# Design review: an antibody Fv against a winged helix-turn-helix regulator

The starting design was an antibody Fv set against a bacterial winged helix-turn-helix transcriptional regulator. All structures and binding effects described here were computed, and none has been tested by experiment.

Target: MGIDHESSTPLYVQLAALLRAQIEDGTITKRLPSVKTLSQEHGVSHITAERALTTLKDAGLITPVIGKGYYVAGT

Starting design: VH: EVQLQESGPGLVQPSQSLSITCTVSGFSSPYIAAHWVRQSPGKGLEWLGVIHIDGPTEYNAAFISRLSISKDNSKSQVFFKMNSLQTNDTAIYFCVRNEIGGRYYAYWGQGTLVTVSA VL: DVLMTQTPLSLPVSLGDQASISCRSSQTLLDSDGIINLEWYLQKPGQSPKLLIYKASNRFSGVPDRFSGSGSGTDFTLKISRVEAADLGVYYCFQSQQTPYTFGGGTKLEIK

Backbone model:
């Protein structure tokens, strides 16, 4: 249920998994939360938030749109 | 019930360093994060900086040259150090925490008064 | 830095009055996610600030519905429909749009 701070799994991996689950269950359909929103809502640095988004991008699940942020791929 | 408790020196002489320990309890997570805020008659409430749960810090640029925030997750403690104190650094210092999933400071310590006097 | 300007500095009232407190920011507090990064805190004498309103208009848990927040962009208002003795103290607006995060100078709500 969200980020498990007691897990040995890196926080950026857990955050990426949370966001992937939200894409899959329809909570996120188009635009992903910004780095700022992810950082503030999860208490992580911008570094961890950016790494989570990059992980999803590298997996082909989201696409950057210049000036607008990240979007679910195929939207 | 989440609690934050500051422990500081009370009195500091000019040019000396300030060290404050924030002890956090009532969270289930071993990873500790805190923001620091002070309140003084001259400047009111000022945000000083943060240490994030993943470790990195962010400082108010006005203080970055003399401020250091660190933590020990195993002790549930956050450490605030500020160098080169002057009399206008006299203030109540708070450690504060936002609620997970929120962007607001739901949890404030009671504050510790630090007086900078010769 | 984002400058937060509160008016009035002091607001004398009688119990049961409506009170209205203004906060203006030097830059927009609306972010790219459509979130307004403006909060209101009440500090009673000898206490730490307590959260009242987040995201400009959302009441924090346990805050009575006589408190309401409004505004967007750079102009924000906190209203108290019927002031009670427990409402006396200093009200601060606060922005978390960008670092350094900043507070307004405060508005003291006090009895006439």
């Amino acid at each position: 249920m969200g980020i498990d701070h007691e897990s040995s799994t890196p926080l950026y991996v857990q955050l990426a998994a949370l966001l992937r689950a939200q894409i899959e269950d329809g909570t996120i359909t188009k635009r992903l939360p910004s780095v700022k929103t992810l950082s503030q809502e999860h208490g992580v640095s911008h570094i961890t938030a950016e790494r989570a988004l990059t992980t999803l991008k590298d997996a082909g699940l989201i696409t950057p749109v210049i000036g607008k942020g990240y979007y679910v791929a195929g939207t | 019930e989440v609690q934050l408790q500051e422990s500081g020196p009370g009195l500091v002489q000019p040019s000396q360093s300030l060290s404050i320990t924030c002890t956090v309890s009532g969270f289930s997570s071993p990873y500790i994060a805190a923001h620091w805020v002070r309140q003084s008659p001259g400047k009111g409430l000022e945000w000083l900086g943060v240490i994030h749960i993943d470790g990195p810090t962010e400082y108010n640029a006005a203080f970055i040259s003399r401020l250091s925030i660190s933590k020990d997750n195993s002790k549930s403690q956050v450490f605030f150090k500020m160098n080169s104190l002057q009399t206008n650094d006299t203030a109540i210092y708070f450690c504060v925490r936002n609620e997970i999933g929120g962007r607001y400071y739901a949890y404030w310590g009671q504050g510790t008064l630090v007086t900078v006097s010769a | 830095d984002v400058l937060m300007t509160q008016t009035p500095l002091s607001l004398p009232v009688s119990l049961g009055d409506q009170a209205s407190i203004s906060c203006r920011s030097s830059q927009t507090l609306l972010d790219s996610d459509g979130i307004i990064n403006l909060e209101w805190y009440l500090q009673k004498p000898g206490q730490s600030p307590k959260l009242l309103i987040y995201k400009a208009s959302n009441r924090f848990s346990g805050v009575p519905d006589r408190f309401s927040g409004s505004g967007s962009g750079t102009d924000f208002t906190l209203k108290i429909s019927r002031v009670e003795a427990a409402d006396l103290g200093v009200y601060y607006c606060f922005q978390s749009q960008q670092t350094p995060y900043t507070f307004g100078g405060g508005t003291k709500l006090e009895i006439k």

Numbering is sequential along each chain. Binder residues are marked VH or VL, and unmarked residues belong to the target.

The first VH loop lay against H5 and E6, while the second covered the G43 to S45 loop and reached L11 and T48. The third faced the helix carrying K36, T37, Q40 and E41. The first VL loop spanned R31 to T37, and the third met Q40.

## 1. VH D54R and VL D31E/D33G

This candidate was far inferior to the start by the score. VH D54 had hydrogen-bonded to S45 and T48, while VL D31 and VL D33 had formed salt bridges with K36 and R31, respectively. Reversing, lengthening and removing these acidic side chains together left no reliable pose, so their separate effects were unreadable.

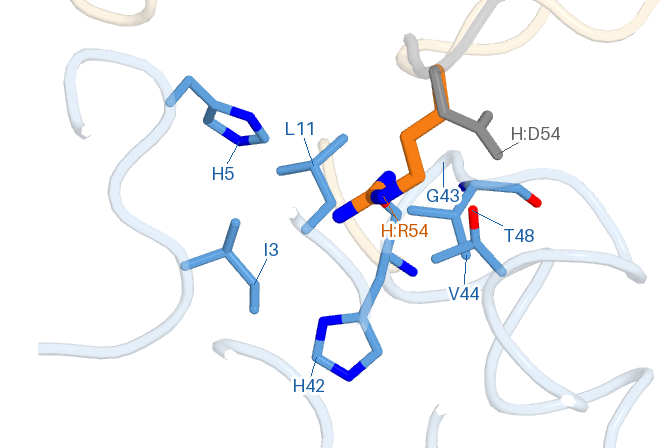
VH D54R laid onto the earlier pose near G43, V44 and T48, with the old side chain gray, the new one orange and target residues blue. Here and below, any dashes link polar atoms that lie close in one sampled model; some don't hold up in repeat predictions, and the text doesn't count them.

## 2. VH P56W and VL D33Y/N37H

By the score, this combination was also far inferior. VH P56 had rested on S45, VL D33 had engaged R31, S34 and T37, and VL N37 had hydrogen-bonded to K36. The new aromatic rings may have crowded these polar sites, but the placement was too uncertain to tell.

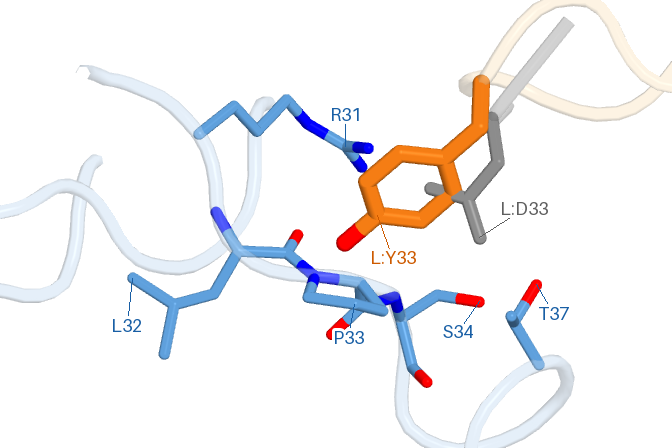
VL D33Y laid onto the earlier pose beside R31, P33, S34 and T37.

## 3. VH S28Y/H52L/G102K

The score put this candidate about level with the start, which remained the running best. Leucine at VH 52 packed against G43 and S45, where histidine had met V44 and S45, apparently an even trade. VH Y28 found no stable partner, and VH K102 only grazed Q40 and E41, as glycine had.

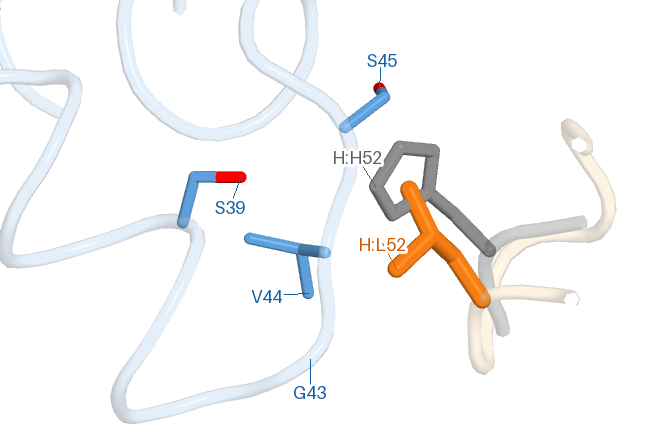
VH H52L beside G43, V44 and S45.

## 4. VL S32Y/D33H/I35N

These substitutions proved far inferior by the score. The VL S32 backbone had hydrogen-bonded to R31, and VL I35 had brushed T37 and E41. No dependable pose emerged. Histidine at VL 33 lacks the negative charge that had paired with R31, a plausible cause among the three changes.

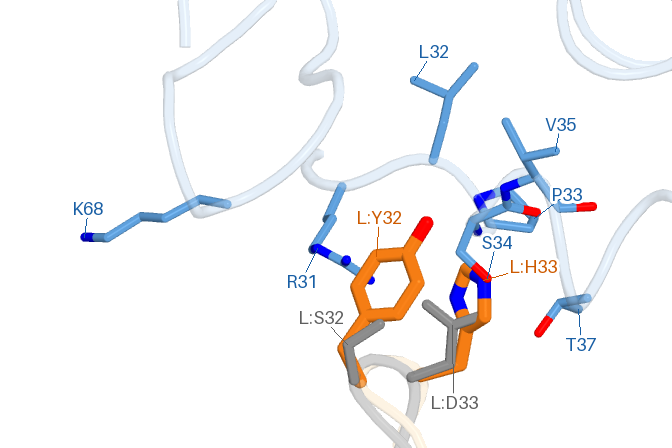
VL S32Y/D33H laid onto the earlier pose near R31, S34 and T37.

## 5. VH I53L/R103I

This pair was superior by the score and became the running best. VH L53 kept the backbone hydrogen bond and packing with G43 but lost H5, L11 and V44. VH I103 made no lasting contact, whereas arginine had hydrogen-bonded to T37 and Q40 and formed a salt bridge with E41.

Lost contacts do not explain a gain. The arginine had also sat near the positive K36, however, so relief from repulsion may have contributed.

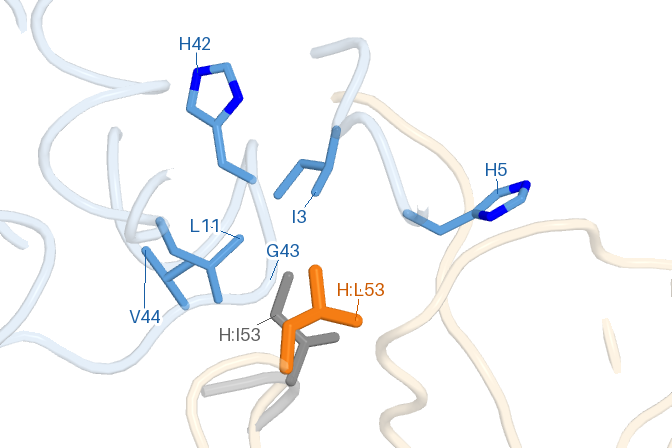
VH I53L near H5, L11, G43 and V44.

## 6. VL D33N/N37W/S96N

Against the new running best, this candidate was far inferior by the score. VL N33 hydrogen-bonded to R31 and S34 but lost the salt bridge and the bond to T37. VL W37 added packing on K36, T37 and Q40, and VL N96 kept its backbone bond to Q40. The VL Q97 backbone gained a bond to K36, while VL D31 lost its salt bridge there. The additions apparently could not replace the charge pairs.

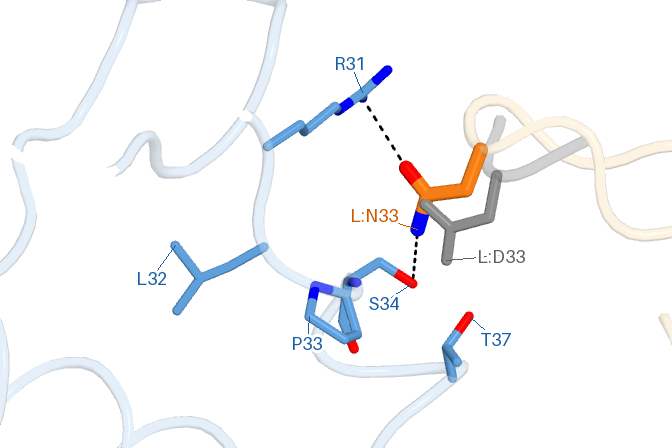
VL D33N beside R31, S34 and T37.

## 7. VH S28G and VL S32P

The pair was inferior by the score. VH G28 came marginally into contact with E6, and VL P32 brushed only R31, where serine had also brushed S34. Such faint changes explain little, although proline may have constrained the loop carrying VL D31 and VL D33.

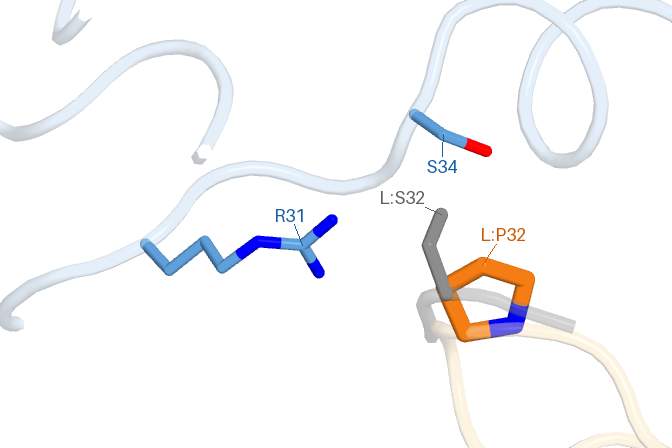
VL S32P near R31 and S34.

## 8. VH S28Y/P56D and VL S96D

This candidate came out far inferior by the score. VH S28 had lacked a stable contact, VH P56 had packed on S45, and the VL S96 backbone had bonded to Q40. The variant could not be placed reliably. Since VH S28Y had appeared in a neutral candidate, the new aspartates were likelier causes, perhaps because burying charge is costly.

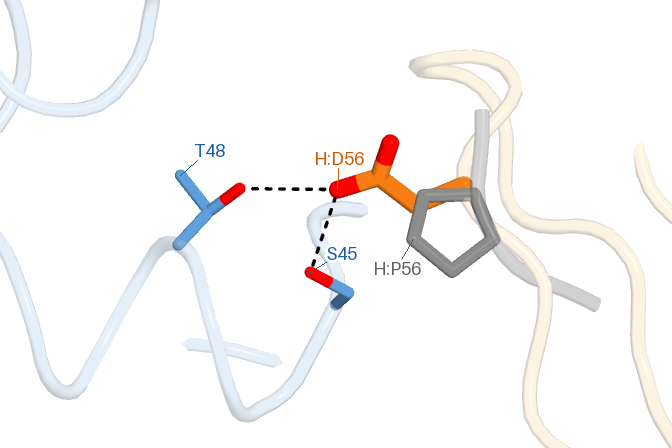
VH P56D near S45 and T48.

## 9. VH P30T/H52Y and VL Q97I

Superior by the score, this candidate took over as the running best. VH P30 had simply packed on H5. Threonine, which has a hydroxyl and a backbone NH that proline lacks, hydrogen-bonded to the backbone of H5 and E6 and packed on E6. VH Y52 preserved packing on V44 and S45, and VL 97 remained peripheral to K36. The new bonds may have helped, though no substitution was isolated.

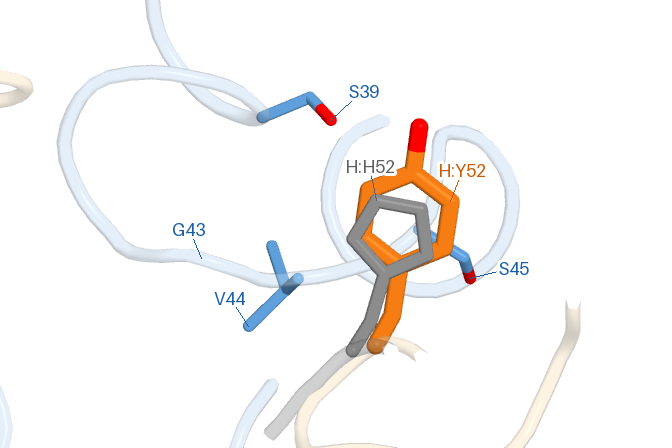
VH H52Y beside G43, V44 and S45.

## 10. VH I32G/L53I and VL Q98E

The score rated this candidate superior, and it was carried forward. Restoring isoleucine at VH 53 recovered L11 and V44, dropped H5 and kept the backbone bond to G43. VH G32 grazed G43 and VH A33 began packing on it, suggesting that removing a side chain let the loop settle closer. VL E98 had no stable partner. VH T30 lost its packing on E6, and VH Y31 its packing on L11.

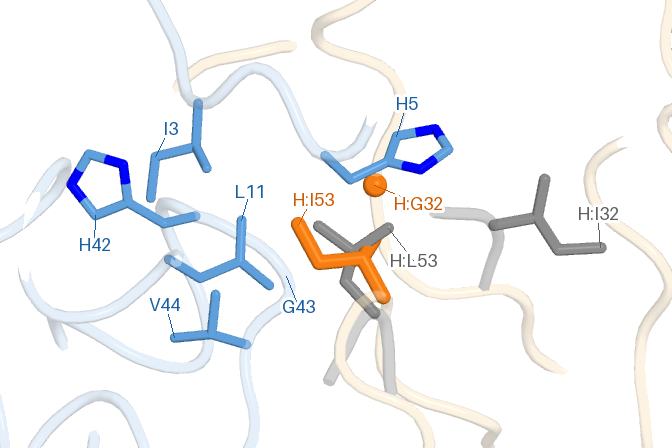
VH I32G/L53I near L11, G43 and V44.

## 11. VH G32I/Y52F/I53V

This set was inferior to the running best by the score. The shorter VH V53 kept its G43 contacts but exchanged L11 and V44 for H5. With isoleucine back at VH 32, VH A33 no longer packed on G43. VH F52 retained tyrosine's packing partners. A looser fit around the target loop was a reasonable explanation.

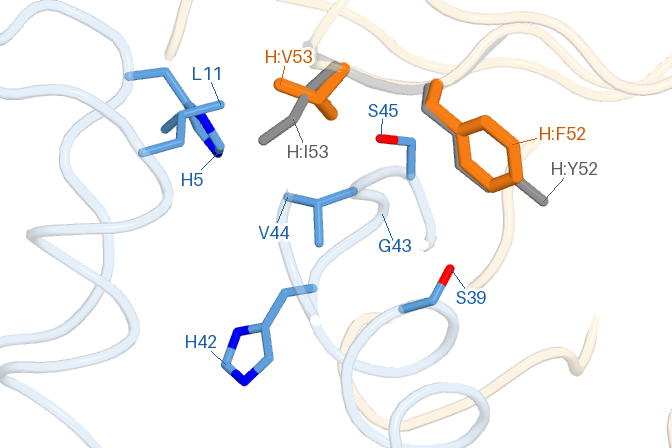
VH Y52F/I53V near L11, G43, V44 and S45.

## 12. VH G102Q and VL D33Q

By the score, this candidate was far inferior. VH 102 still only skimmed Q40 and E41. VL Q33 kept the packing on P33 and S34 and the bond to the S34 backbone, but lost the R31 salt bridge and the side-chain bonds to S34 and T37. VL S32 also lost a bond to R31. The longer, neutral amide seemed a poor stand-in for aspartate.

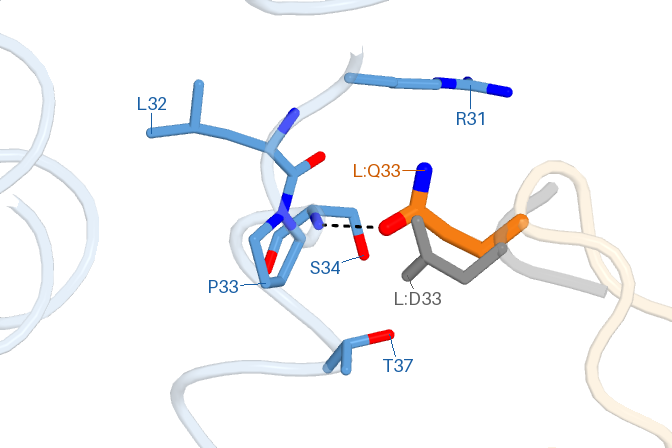
VL D33Q beside R31, P33, S34 and T37.

## 13. VH Y31S/D54A and VL I97Q

These changes were far inferior by the score. VH S31 still packed on H5, and VL 97 stayed marginal. VH A54 merely brushed L11, giving up aspartate's packing on V44 and S45 and its hydrogen bonds to S45 and T48, probably the main cost. At K36, VL D31 gained packing while VL N37 lost its hydrogen bond.

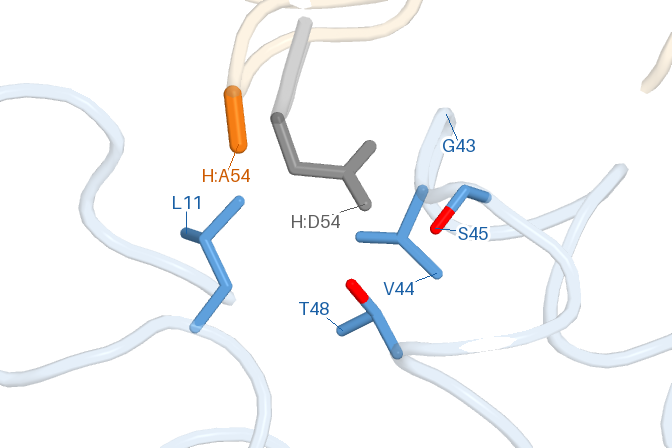
VH D54A near V44, S45 and T48.

## 14. VH Y52F and VL D31S

The score ranked this pair inferior. VH F52 again packed on G43, V44 and S45, but VL S31 could not keep the salt bridge with K36. VL S32 and VL D33 lost their respective hydrogen bond and salt bridge to R31, and VL Y101 lost its bond to Q40, although VH I103 gained packing on E41. This suggested that VL D31 helped position the light chain, but a cost from the missing tyrosine hydroxyl remained possible.

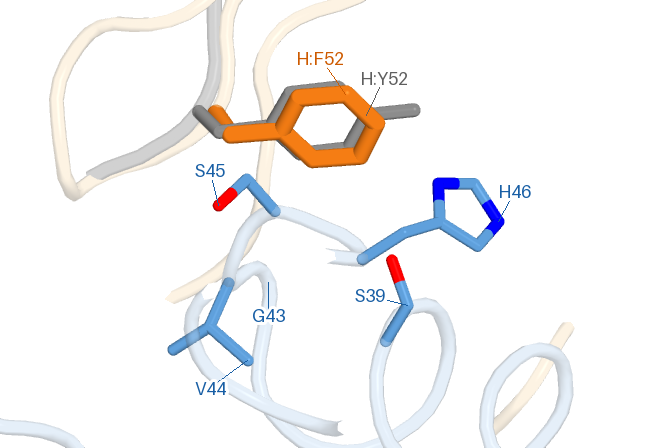
VH Y52F beside G43, V44 and S45.

## 15. VH T30P/G32I/Y52N

This candidate was far inferior by the score. VH P30 packed on H5 and E6, where threonine by then had no stable contact. Isoleucine at VH 32 again coincided with loss of VH A33 packing on G43. VH N52 touched the same residues as tyrosine, perhaps less fully. The contacts did not account for so large a drop.

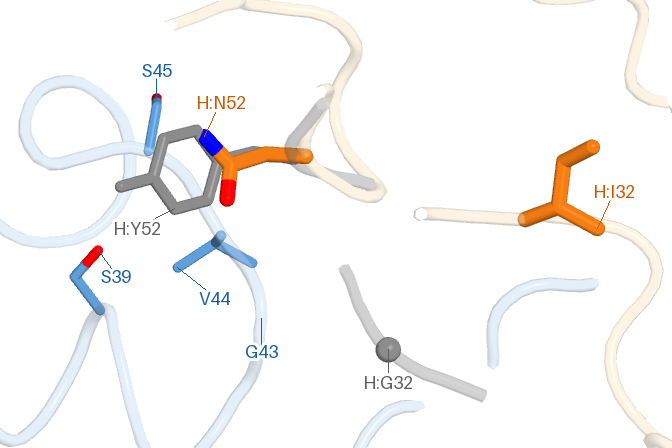
VH G32I/Y52N near G43, V44 and S45.

## The final design and what the target favors

Candidate 10 was the best overall, far superior to the start by the score and with a confidently predicted interface. It carried VH P30T/I32G/H52Y/R103I and VL Q97I/Q98E.

Final design: VH: EVQLQESGPGLVQPSQSLSITCTVSGFSSTYGAAHWVRQSPGKGLEWLGVIYIDGPTEYNAAFISRLSISKDNSKSQVFFKMNSLQTNDTAIYFCVRNEIGGIYYAYWGQGTLVTVSA VL: DVLMTQTPLSLPVSLGDQASISCRSSQTLLDSDGIINLEWYLQKPGQSPKLLIYKASNRFSGVPDRFSGSGSGTDFTLKISRVEAADLGVYYCFQSIETPYTFGGGTKLEIK

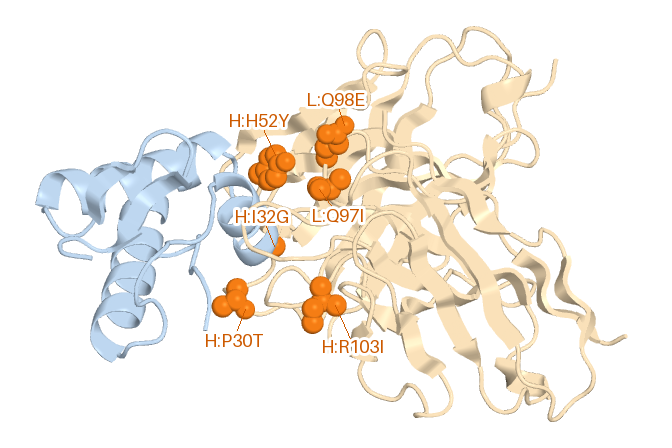
The final complex, with the target pale blue, the binder pale orange and side chains differing from the start as orange spheres.

Substitutions always came in groups, so preferences at single positions are inferred. The predictions favored three aspartates: VL D33 against R31, S34 and T37, VL D31 against K36, and VH D54 against S45 and T48. Every candidate replacing one was inferior, even when the replacement was a similar amide.

Around G43 and V44, they favored a close fit, with tyrosine at VH 52, isoleucine at VH 53 reaching L11, and a small glycine at VH 32 beside VH A33. Hydrogen bonds from VH Y104, VL Y101 and the VL S96 backbone to Q40, and from VL N37 to K36, completed the polar surface. The predictions argued against positive charge near K36 at VH 103, shortening VH 53, and trading the aspartates' charge pairs and hydrogen bonds for bulk.